# Reading the interface of a minibinder for a SnoaL-like protein

The target is a SnoaL-like domain-containing protein from Mycobacteriales. Its binding site spans strands bearing aromatic and aliphatic side chains, together with neighbouring helices and loops.

Target sequence: MDSDAVSAISRLKFRYLRALDTKSWDDFADTMVPDATATYSEYLQFESRDAFLAFMRNTLGPHVITEHHCDHPEIDVDGDEATGTWYLADTVLIPGHNMLLRGAAFYSDRYVRCEDGRWRISHTGYERTYEVVLSLSDLPSLRLTSSRWGLIAAEPETGGITGGDGQSPSTPEETMG

Starting design, a helical minibinder of 75 residues: MSMETIEEHFKSAFGDDWKEILEIAKEIVSQRGDDEKSIKEAKKAFLKRLKEIGFKNSGNAKWGTKFLRLILENL

Modelled complex:
Amino acid sequence: MDSDAVSAISRLKFRYLRALDTKSWDDFADTMVPDATATYSEYLQFESRDAFLAFMRNTLGPHVITEHHCDHPEIDVDGDEATGTWYLADTVLIPGHNMLLRGAAFYSDRYVRCEDGRWRISHTGYERTYEVVLSLSDLPSLRLTSSRWGLIAAEPETGGITGGDGQSPSTPEETMG
Amino acid sequence: MSMETIEEHFKSAFGDDWKEILEIAKEIVSQRGDDEKSIKEAKKAFLKRLKEIGFKNSGNAKWGTKFLRLILENL
């Protein structure tokens, strides 16, 4: 029972991360319950799956390349509820903004088993242990030679103070890498 | 990282508004210390200020927060 639940929760988390890095937003949403919450810093909190998804779609467009690796899970199951701690290592590359970010964090997740028998995320969030930023201007020989979204992916039209295109959700800083 | 390099990022992320947004970032970090709590508070204040002036691209605002400590180091 518990080993089956631990295995199912682990596959759920891997699907969440794969959906994130492939920008498969329908699959990403399917990993969470509708009233799921997310917390990425003491200043960045989301009270529903749809609010979190909207922010993620706006933050992680095709011009933002992400790589998330999680390991070392500590999963505790109590009936139809569970918690998980995961160690994250991540890379974020934004070539059009001359930015490379690397870091690590600990996820603190909660999960529920739904009436359809599937486990879903009811809360996710992490706290970083470290983060570094490097400008690609300081590495002129570093060349992106392959990307599933193209080597010069289109960014959504820039937002301006007086009326850029994308609508911003009412959320504070998000530190997802 | 030099201020010139930080400006290149801000030009890319904020377009024509980059000078105004950089001055906002400088003002915010100059009012605070360099400890972890102060930098977190600066990131929150930066995002709030950009929302208040009507900057719409929350993703680019969030990525800009990664430079606040570096801006402070160059003041």

All structures and binding effects described here come from computation, not from measurement. Each mutant is compared with the parent, the best design up to that point, and every mutation is in the binder.

## p.Ala13Phe

Problem: Is the p.Ala13Phe mutant predicted to bind worse than the parent?

Solution: No, it is predicted to bind far better. In helix 1, Ala13 only grazes target His97, whereas phenylalanine rests against both His97 and Met99. The ring probably covers surface that a methyl group leaves open. Elsewhere, binder Lys40 gains a salt bridge to target Glu42. This mutant becomes the parent.

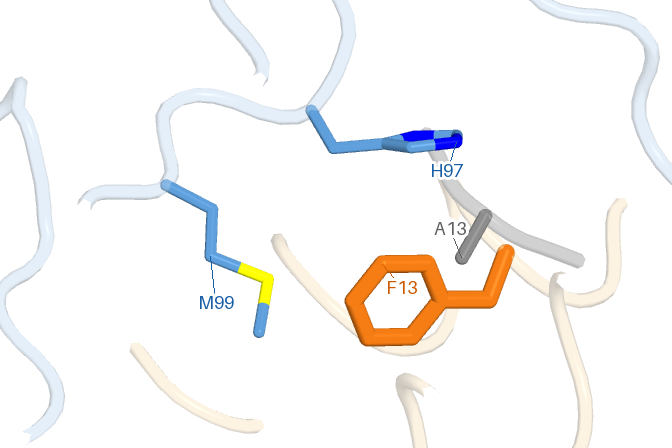
Close-up of p.Ala13Phe, with the old side chain in gray, the new one in orange, and target His97 and Met99 in blue. In every panel, a dashed line is a polar contact in that particular model; some don't hold up in repeat predictions, and the text doesn't count them.

## p.Ser12Asn

Problem: Is binding lost with p.Ser12Asn?

Solution: Yes, predicted binding declines. Ser12, in helix 1, hydrogen-bonds to target His97 and the backbone of Gly96. Asparagine bonds to the His97 backbone instead, the binder shifts, and the salt bridge to target Glu42 disappears. The longer side chain seems to fit this loop less comfortably, so serine stays.

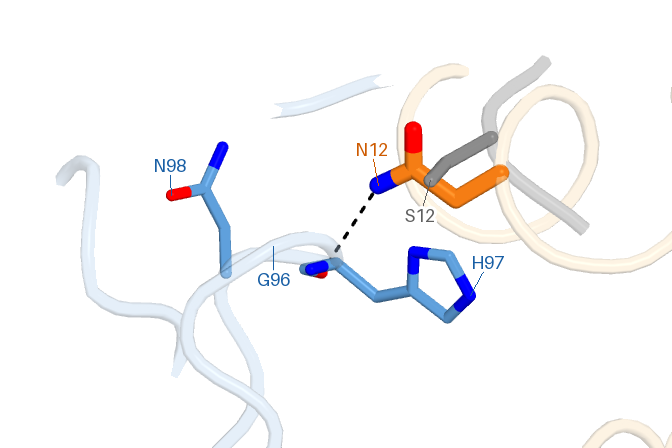
The p.Ser12Asn mutation beside target Gly96, His97 and Asn98.

## p.Trp63Met

Problem: How does p.Trp63Met stack up against the parent on binding?

Solution: Behind it, in the prediction. From helix 4, Trp63 spreads across target Thr59, Leu60, Val64, Val92, Ile94, Met99 and Leu101. Methionine reaches only Ile94 and Met99. It is hydrophobic too, but apparently too slender to fill this broad, mostly nonpolar patch. Tryptophan stays.

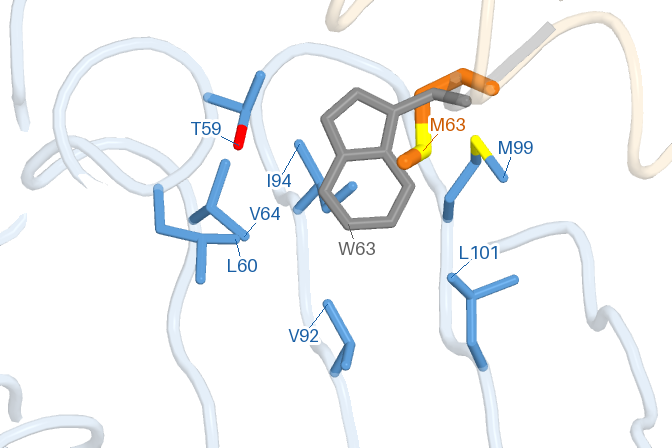
The p.Trp63Met mutation among target residues including Val64, Val92, Ile94 and Met99.

## p.Gly59Thr

Problem: What is the expected binding outcome of p.Gly59Thr?

Solution: Probably diminished binding. Gly59, in helix 4, just brushes target Asn58 and Thr59, and the new threonine hydrogen-bonds to them. However, binder Ser12 loses its bond to target Gly96, and binder Trp63 loses touch with target Leu60. Added bulk here may disturb the wider fit more than the new bonds repay. Glycine stays.

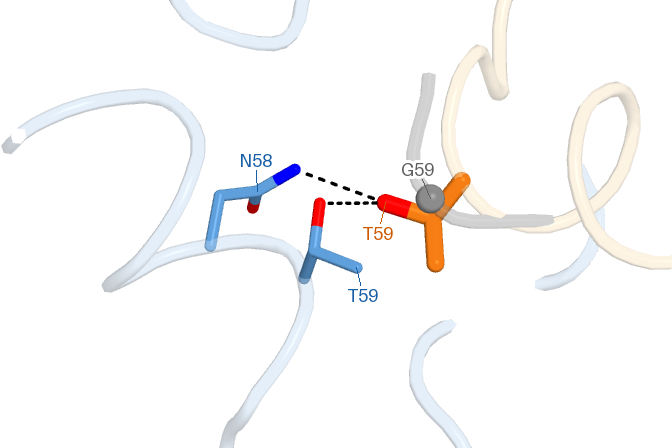
The p.Gly59Thr mutation facing target Asn58 and Thr59.

## p.Lys62Phe

Problem: Does the p.Lys62Phe mutant bind the target less well than the parent?

Solution: No, its modelled binding is better. Lys62, in helix 4, lies against target Tyr40 and Leu44 and hydrogen-bonds to Ser41. Phenylalanine gives up that bond, but touches the same residues and also reaches target Phe55 and Thr59. A ring likely suits these aromatic and aliphatic neighbours better than a charged chain does. Binder Trp63 also gains a bond to the backbone of target Thr59. This mutant, which already carries p.Ala13Phe, becomes the parent.

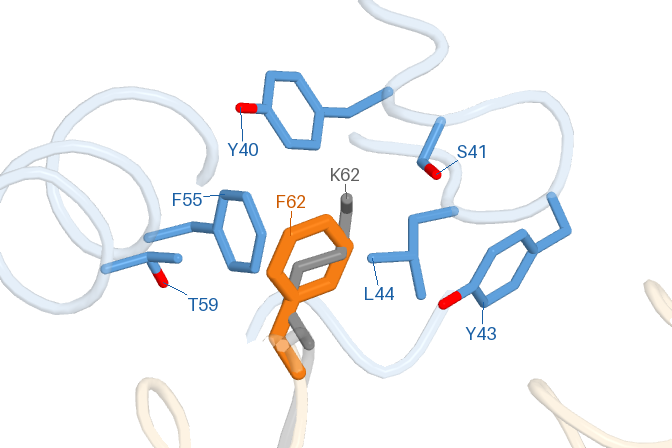
The p.Lys62Phe mutation with target Tyr40, Ser41, Tyr43, Leu44, Phe55 and Thr59.

## p.Asp17Ser

Problem: Does p.Asp17Ser cost any binding?

Solution: No, computed binding is preserved. Asp17, in a binder loop, touches target Gly160 and Ile161 and hydrogen-bonds to the Ile161 backbone. Serine makes no lasting contact with the target, which suggests that this meeting of loops contributes little. The parent is kept.

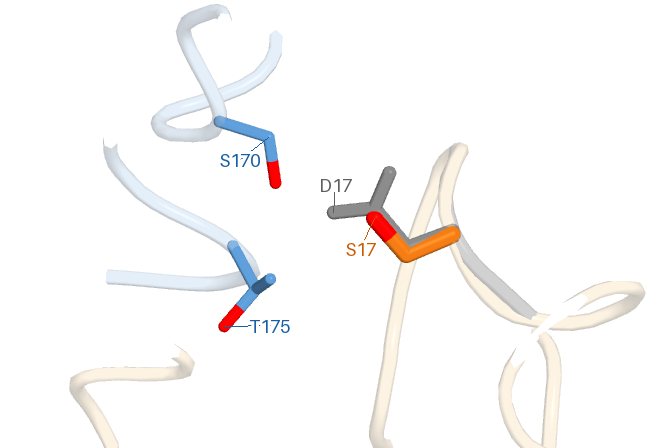
The p.Asp17Ser mutation, with the old binder laid onto the new pose and target Ser170 and Thr175 drawn.

## p.Lys66Ile

Problem: Where does p.Lys66Ile stand relative to the parent on predicted binding?

Solution: Roughly level. Lys66, in helix 4, lies along target Met99 and Leu101 and forms a salt bridge with Glu131. Isoleucine loses the bridge, keeps the nonpolar contacts and adds target Val133. Extra hydrophobic contact plausibly offsets the missing charge pair. Lysine stays.

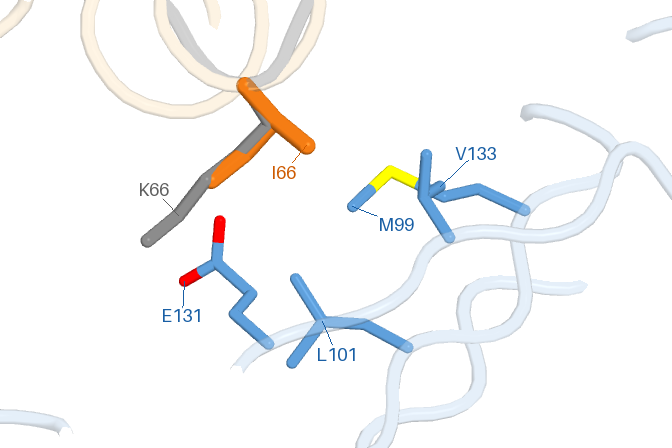
The p.Lys66Ile mutation near target Met99, Leu101, Glu131 and Val133, with the old binder laid onto the new pose.

## p.Phe62Tyr

Problem: What should we expect of binding with p.Phe62Tyr?

Solution: Probably no real change. Tyrosine keeps the ring's contacts with target Tyr40, Ser41, Leu44, Phe55 and Thr59, and adds a hydrogen bond to Ser41. That bond may only repay the cost of taking a hydroxyl out of water. The parent keeps phenylalanine.

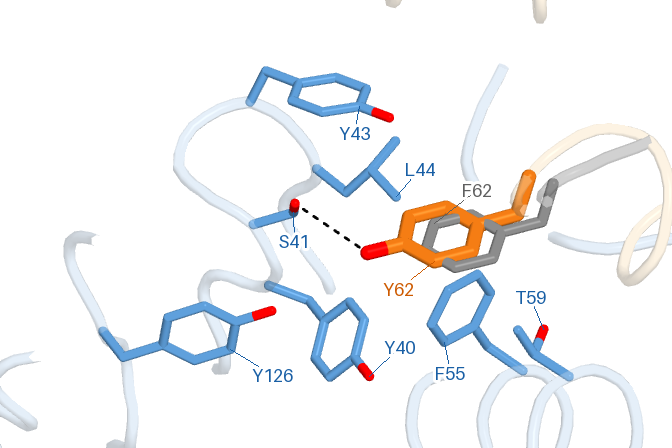
The p.Phe62Tyr mutation among target residues including Tyr40, Ser41, Leu44 and Phe55.

## p.Trp63Leu

Problem: Is the p.Trp63Leu mutant a weaker binder than the parent?

Solution: Yes, it is predicted to be weaker. Of the patch that tryptophan covers, leucine retains only target Ile94, and it cannot make the indole's hydrogen bond to the backbone of target Thr59. Neighbouring binder Phe62 also loses touch with that threonine. As with methionine, the patch appears underfilled, and the mutation is dropped.

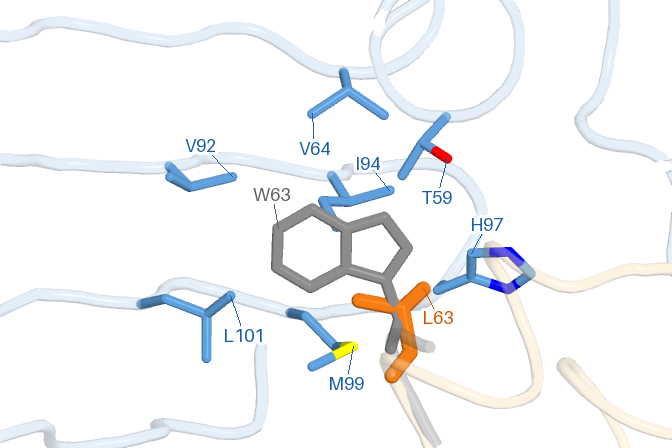
The p.Trp63Leu mutation with target residues including Thr59, Val92, Ile94 and Met99.

## p.His9Asn

Problem: Is binding lost with p.His9Asn?

Solution: No, it is predicted to hold. His9, in helix 1, hydrogen-bonds to target Ser135 and the His97 backbone while leaning on Asn98 and Met99. Asparagine loses the packing but keeps those bonds and adds another to the backbone of target Asn98. An amide seems an adequate substitute here, though the parent keeps histidine.

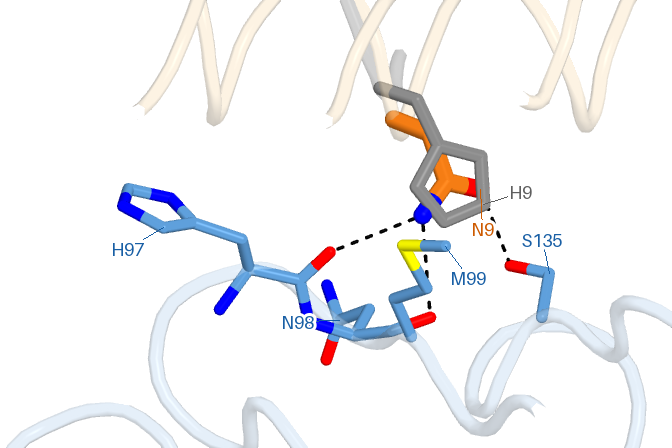
The p.His9Asn mutation beside target His97, Asn98, Met99 and Ser135.

## p.Gly59Pro

Problem: How does p.Gly59Pro compare with the parent on binding?

Solution: Its predicted binding falls far behind. Where glycine hardly meets the target, proline presses against target Asn58, Thr59 and Glu157. The binder moves, and its Lys40 loses the salt bridge to target Glu42. Taken with the threonine mutant, this suggests little room for a side chain, and proline's rigid backbone may add strain. Glycine stays.

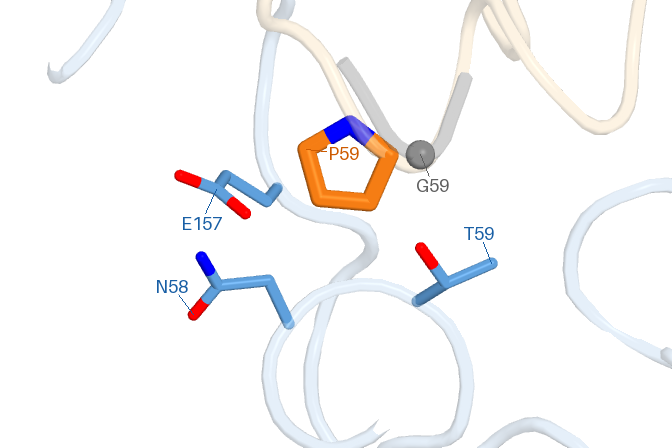
The p.Gly59Pro mutation facing target Asn58, Thr59 and Glu157.

## p.Phe14Val

Problem: What is the expected effect of p.Phe14Val on binding?

Solution: Binding probably diminishes. Phe14, in helix 1, only skims target Thr158 and Gly159, and valine has no stable target contact, so direct contacts hardly explain the result. The ring may instead support the binder's own fold, which would fit the loss of the bond from binder Ser12 to target Gly96. Phenylalanine stays.

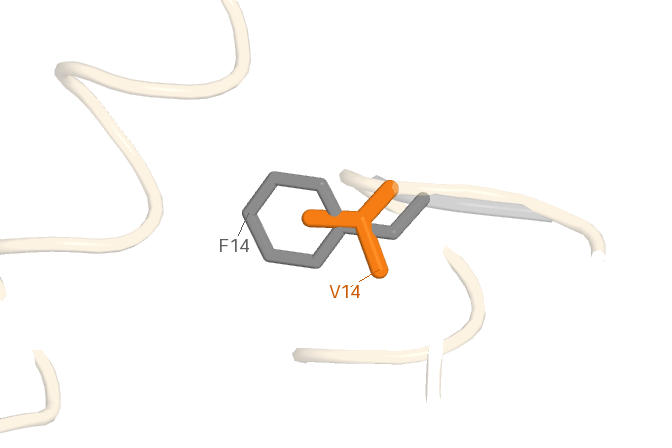
The p.Phe14Val mutation, with no target residue close enough to be drawn.

## p.Ile53Lys

Problem: Is the p.Ile53Lys mutant worse at binding than the parent?

Solution: No, the two are predicted to be about equivalent. Ile53, in helix 3, touches target Ile161, while lysine finds no consistent partner on the target. As with p.Asp17Ser, giving up a contact with this glycine-rich target loop appears to cost little. The parent is unchanged.

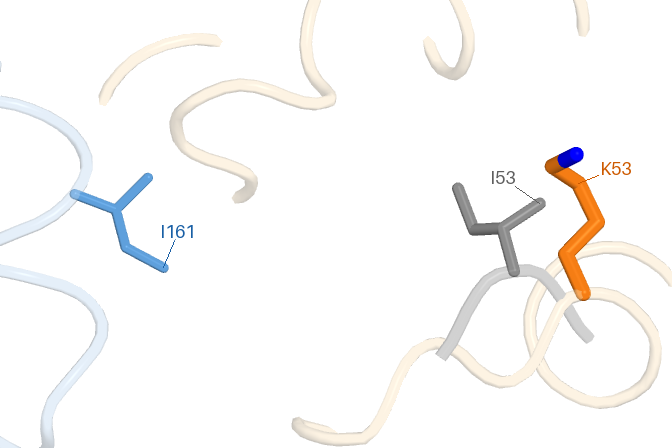
The p.Ile53Lys mutation near target Ile161.

## p.Trp63Val

Problem: Does binding suffer with p.Trp63Val?

Solution: Yes, computed binding drops sharply. Valine touches target Ile94 and Met99 but loses Thr59, Leu60, Val64 and Val92, along with the backbone hydrogen bond. Binder Phe62 and Lys66 each shed contact too. As the smallest of the replacements, valine probably leaves the most empty space. Tryptophan stays.

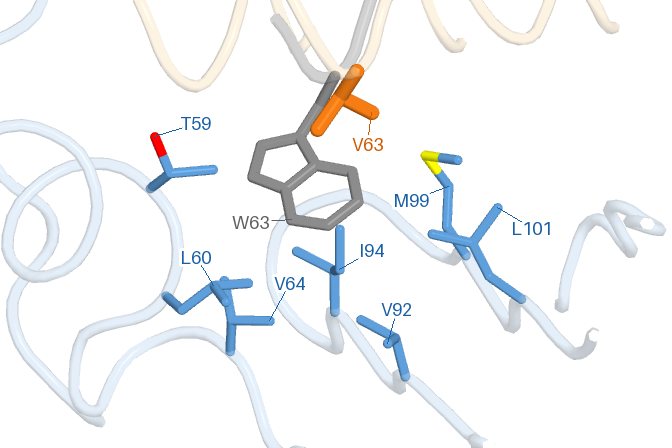
The p.Trp63Val mutation among target residues including Leu60, Val64, Ile94 and Met99.

## p.His9Phe

Problem: How does p.His9Phe stack up against the parent on modelled binding?

Solution: About even. Phenylalanine keeps histidine's packing against target Asn98, Met99 and Ser135 but cannot make its hydrogen bonds. This is the reverse of the asparagine trade, and it suggests that the bonds are dispensable too. The mutation is not carried forward.

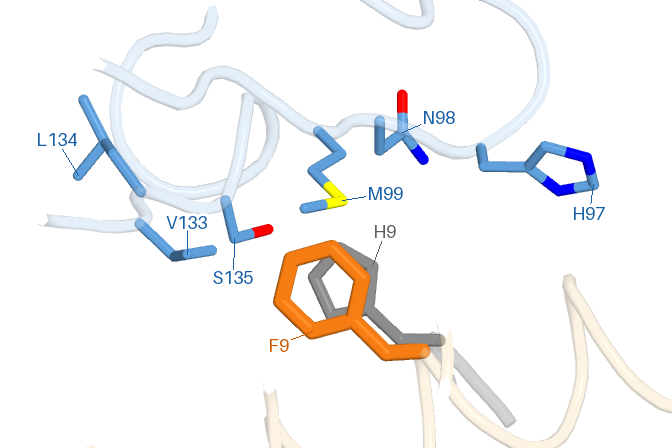
The p.His9Phe mutation with target residues including His97, Asn98, Met99 and Ser135.

## p.His9Thr

Problem: What binding outcome is expected for p.His9Thr?

Solution: Probably unchanged binding. Threonine keeps neither histidine's hydrogen bonds nor its packing, and only grazes target His97 and Ser135. Position 9 may simply contribute little, although new contacts elsewhere, such as binder Met1 against target Val133 and Leu134, could compensate. The parent is kept.

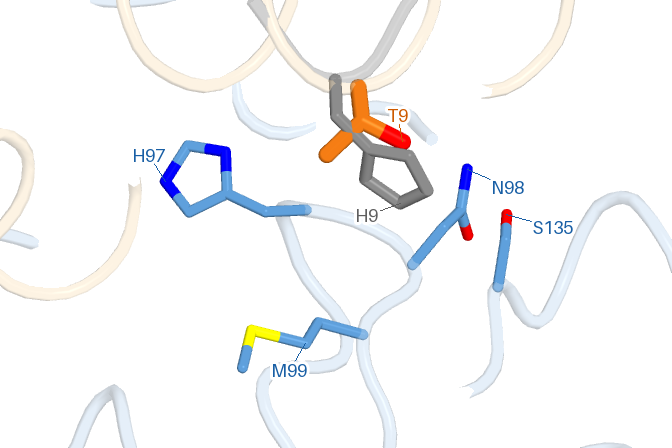
The p.His9Thr mutation near target His97, Asn98, Met99 and Ser135.

## p.His9Gln

Problem: Does the p.His9Gln mutant bind more weakly than the parent?

Solution: No, its predicted binding is much the same. Like asparagine, glutamine gives up the ring's packing and hydrogen-bonds to target Ser135 and the backbones of His97 and Asn98. This again points to a tolerant position. Histidine stays.

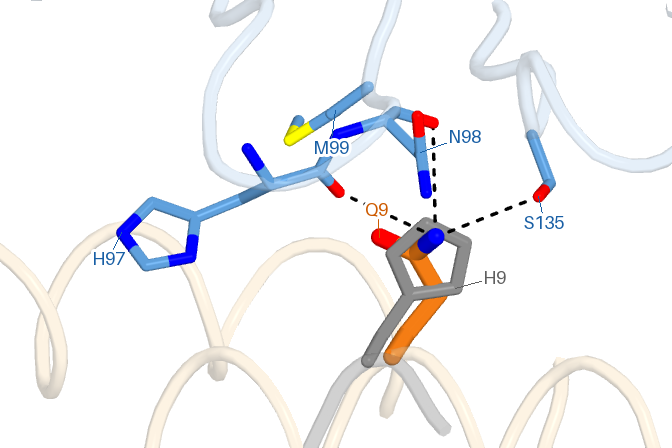
The p.His9Gln mutation beside target His97, Asn98, Met99 and Ser135.

## p.Phe62Gly

Problem: Is binding lost with p.Phe62Gly?

Solution: Yes, predicted binding declines steeply. Glycine keeps none of the ring's contacts with target Tyr40, Ser41, Leu44, Phe55 and Thr59. The binder repositions, losing hydrogen bonds from its Trp63 to the target Thr59 backbone and from its Thr65 to target Tyr43. The vacated patch is the likely cause, and glycine may also loosen helix 4. Phenylalanine stays.

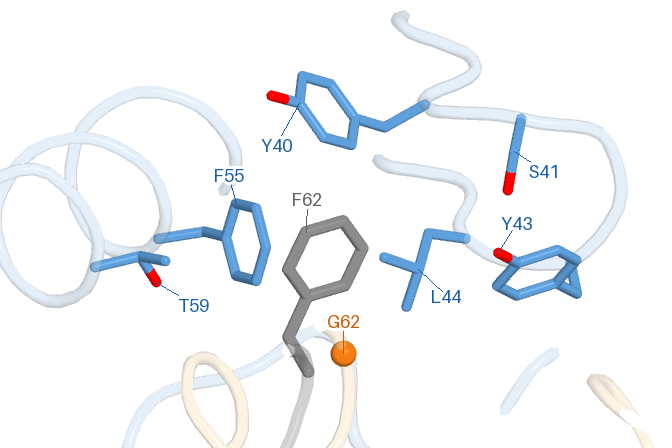
The p.Phe62Gly mutation with target Tyr40, Ser41, Tyr43, Leu44, Phe55 and Thr59.

## What this target wants from a binder

The best design of the series is p.Ala13Phe + p.Lys62Phe. It is predicted to bind far better than the starting design, and its interface is modelled with confidence.

Final sequence: MSMETIEEHFKSFFGDDWKEILEIAKEIVSQRGDDEKSIKEAKKAFLKRLKEIGFKNSGNAFWGTKFLRLILENL

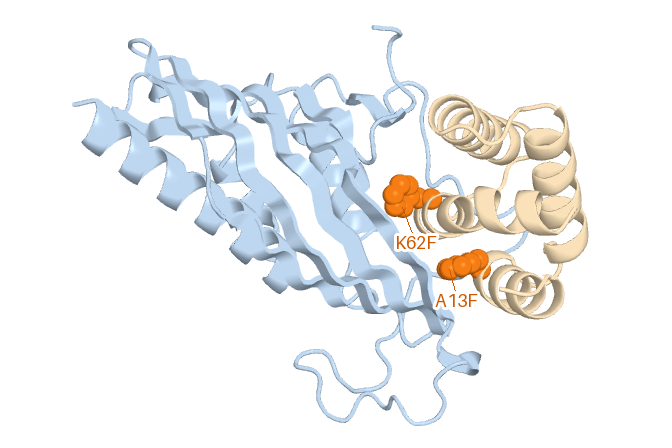
The whole final complex, with the target in pale blue, the binder in pale orange and the side chains that differ from the start as orange spheres.

The predictions favor aromatic side chains at binder positions 13, 62 and 63. Trp63 covers the hydrophobic patch around target Val92, Ile94 and Met99, where methionine, leucine and especially valine fall short. Position 62 does best with phenylalanine or tyrosine against target Tyr40, Leu44 and Phe55. At position 13, beside target His97, phenylalanine is much preferred to alanine.

Around these rings, the predictions favor keeping binder Gly59 and Ser12 small and retaining Phe14, perhaps as internal support. There is more freedom at binder position 9, and the single replacements at 17, 53 and 66 are also tolerated.

The changes to avoid, on this computed evidence, are shrinking the aromatic side chains at 13, 14, 62 and 63 and crowding positions 12 and 59, even when the larger residue offers new hydrogen bonds.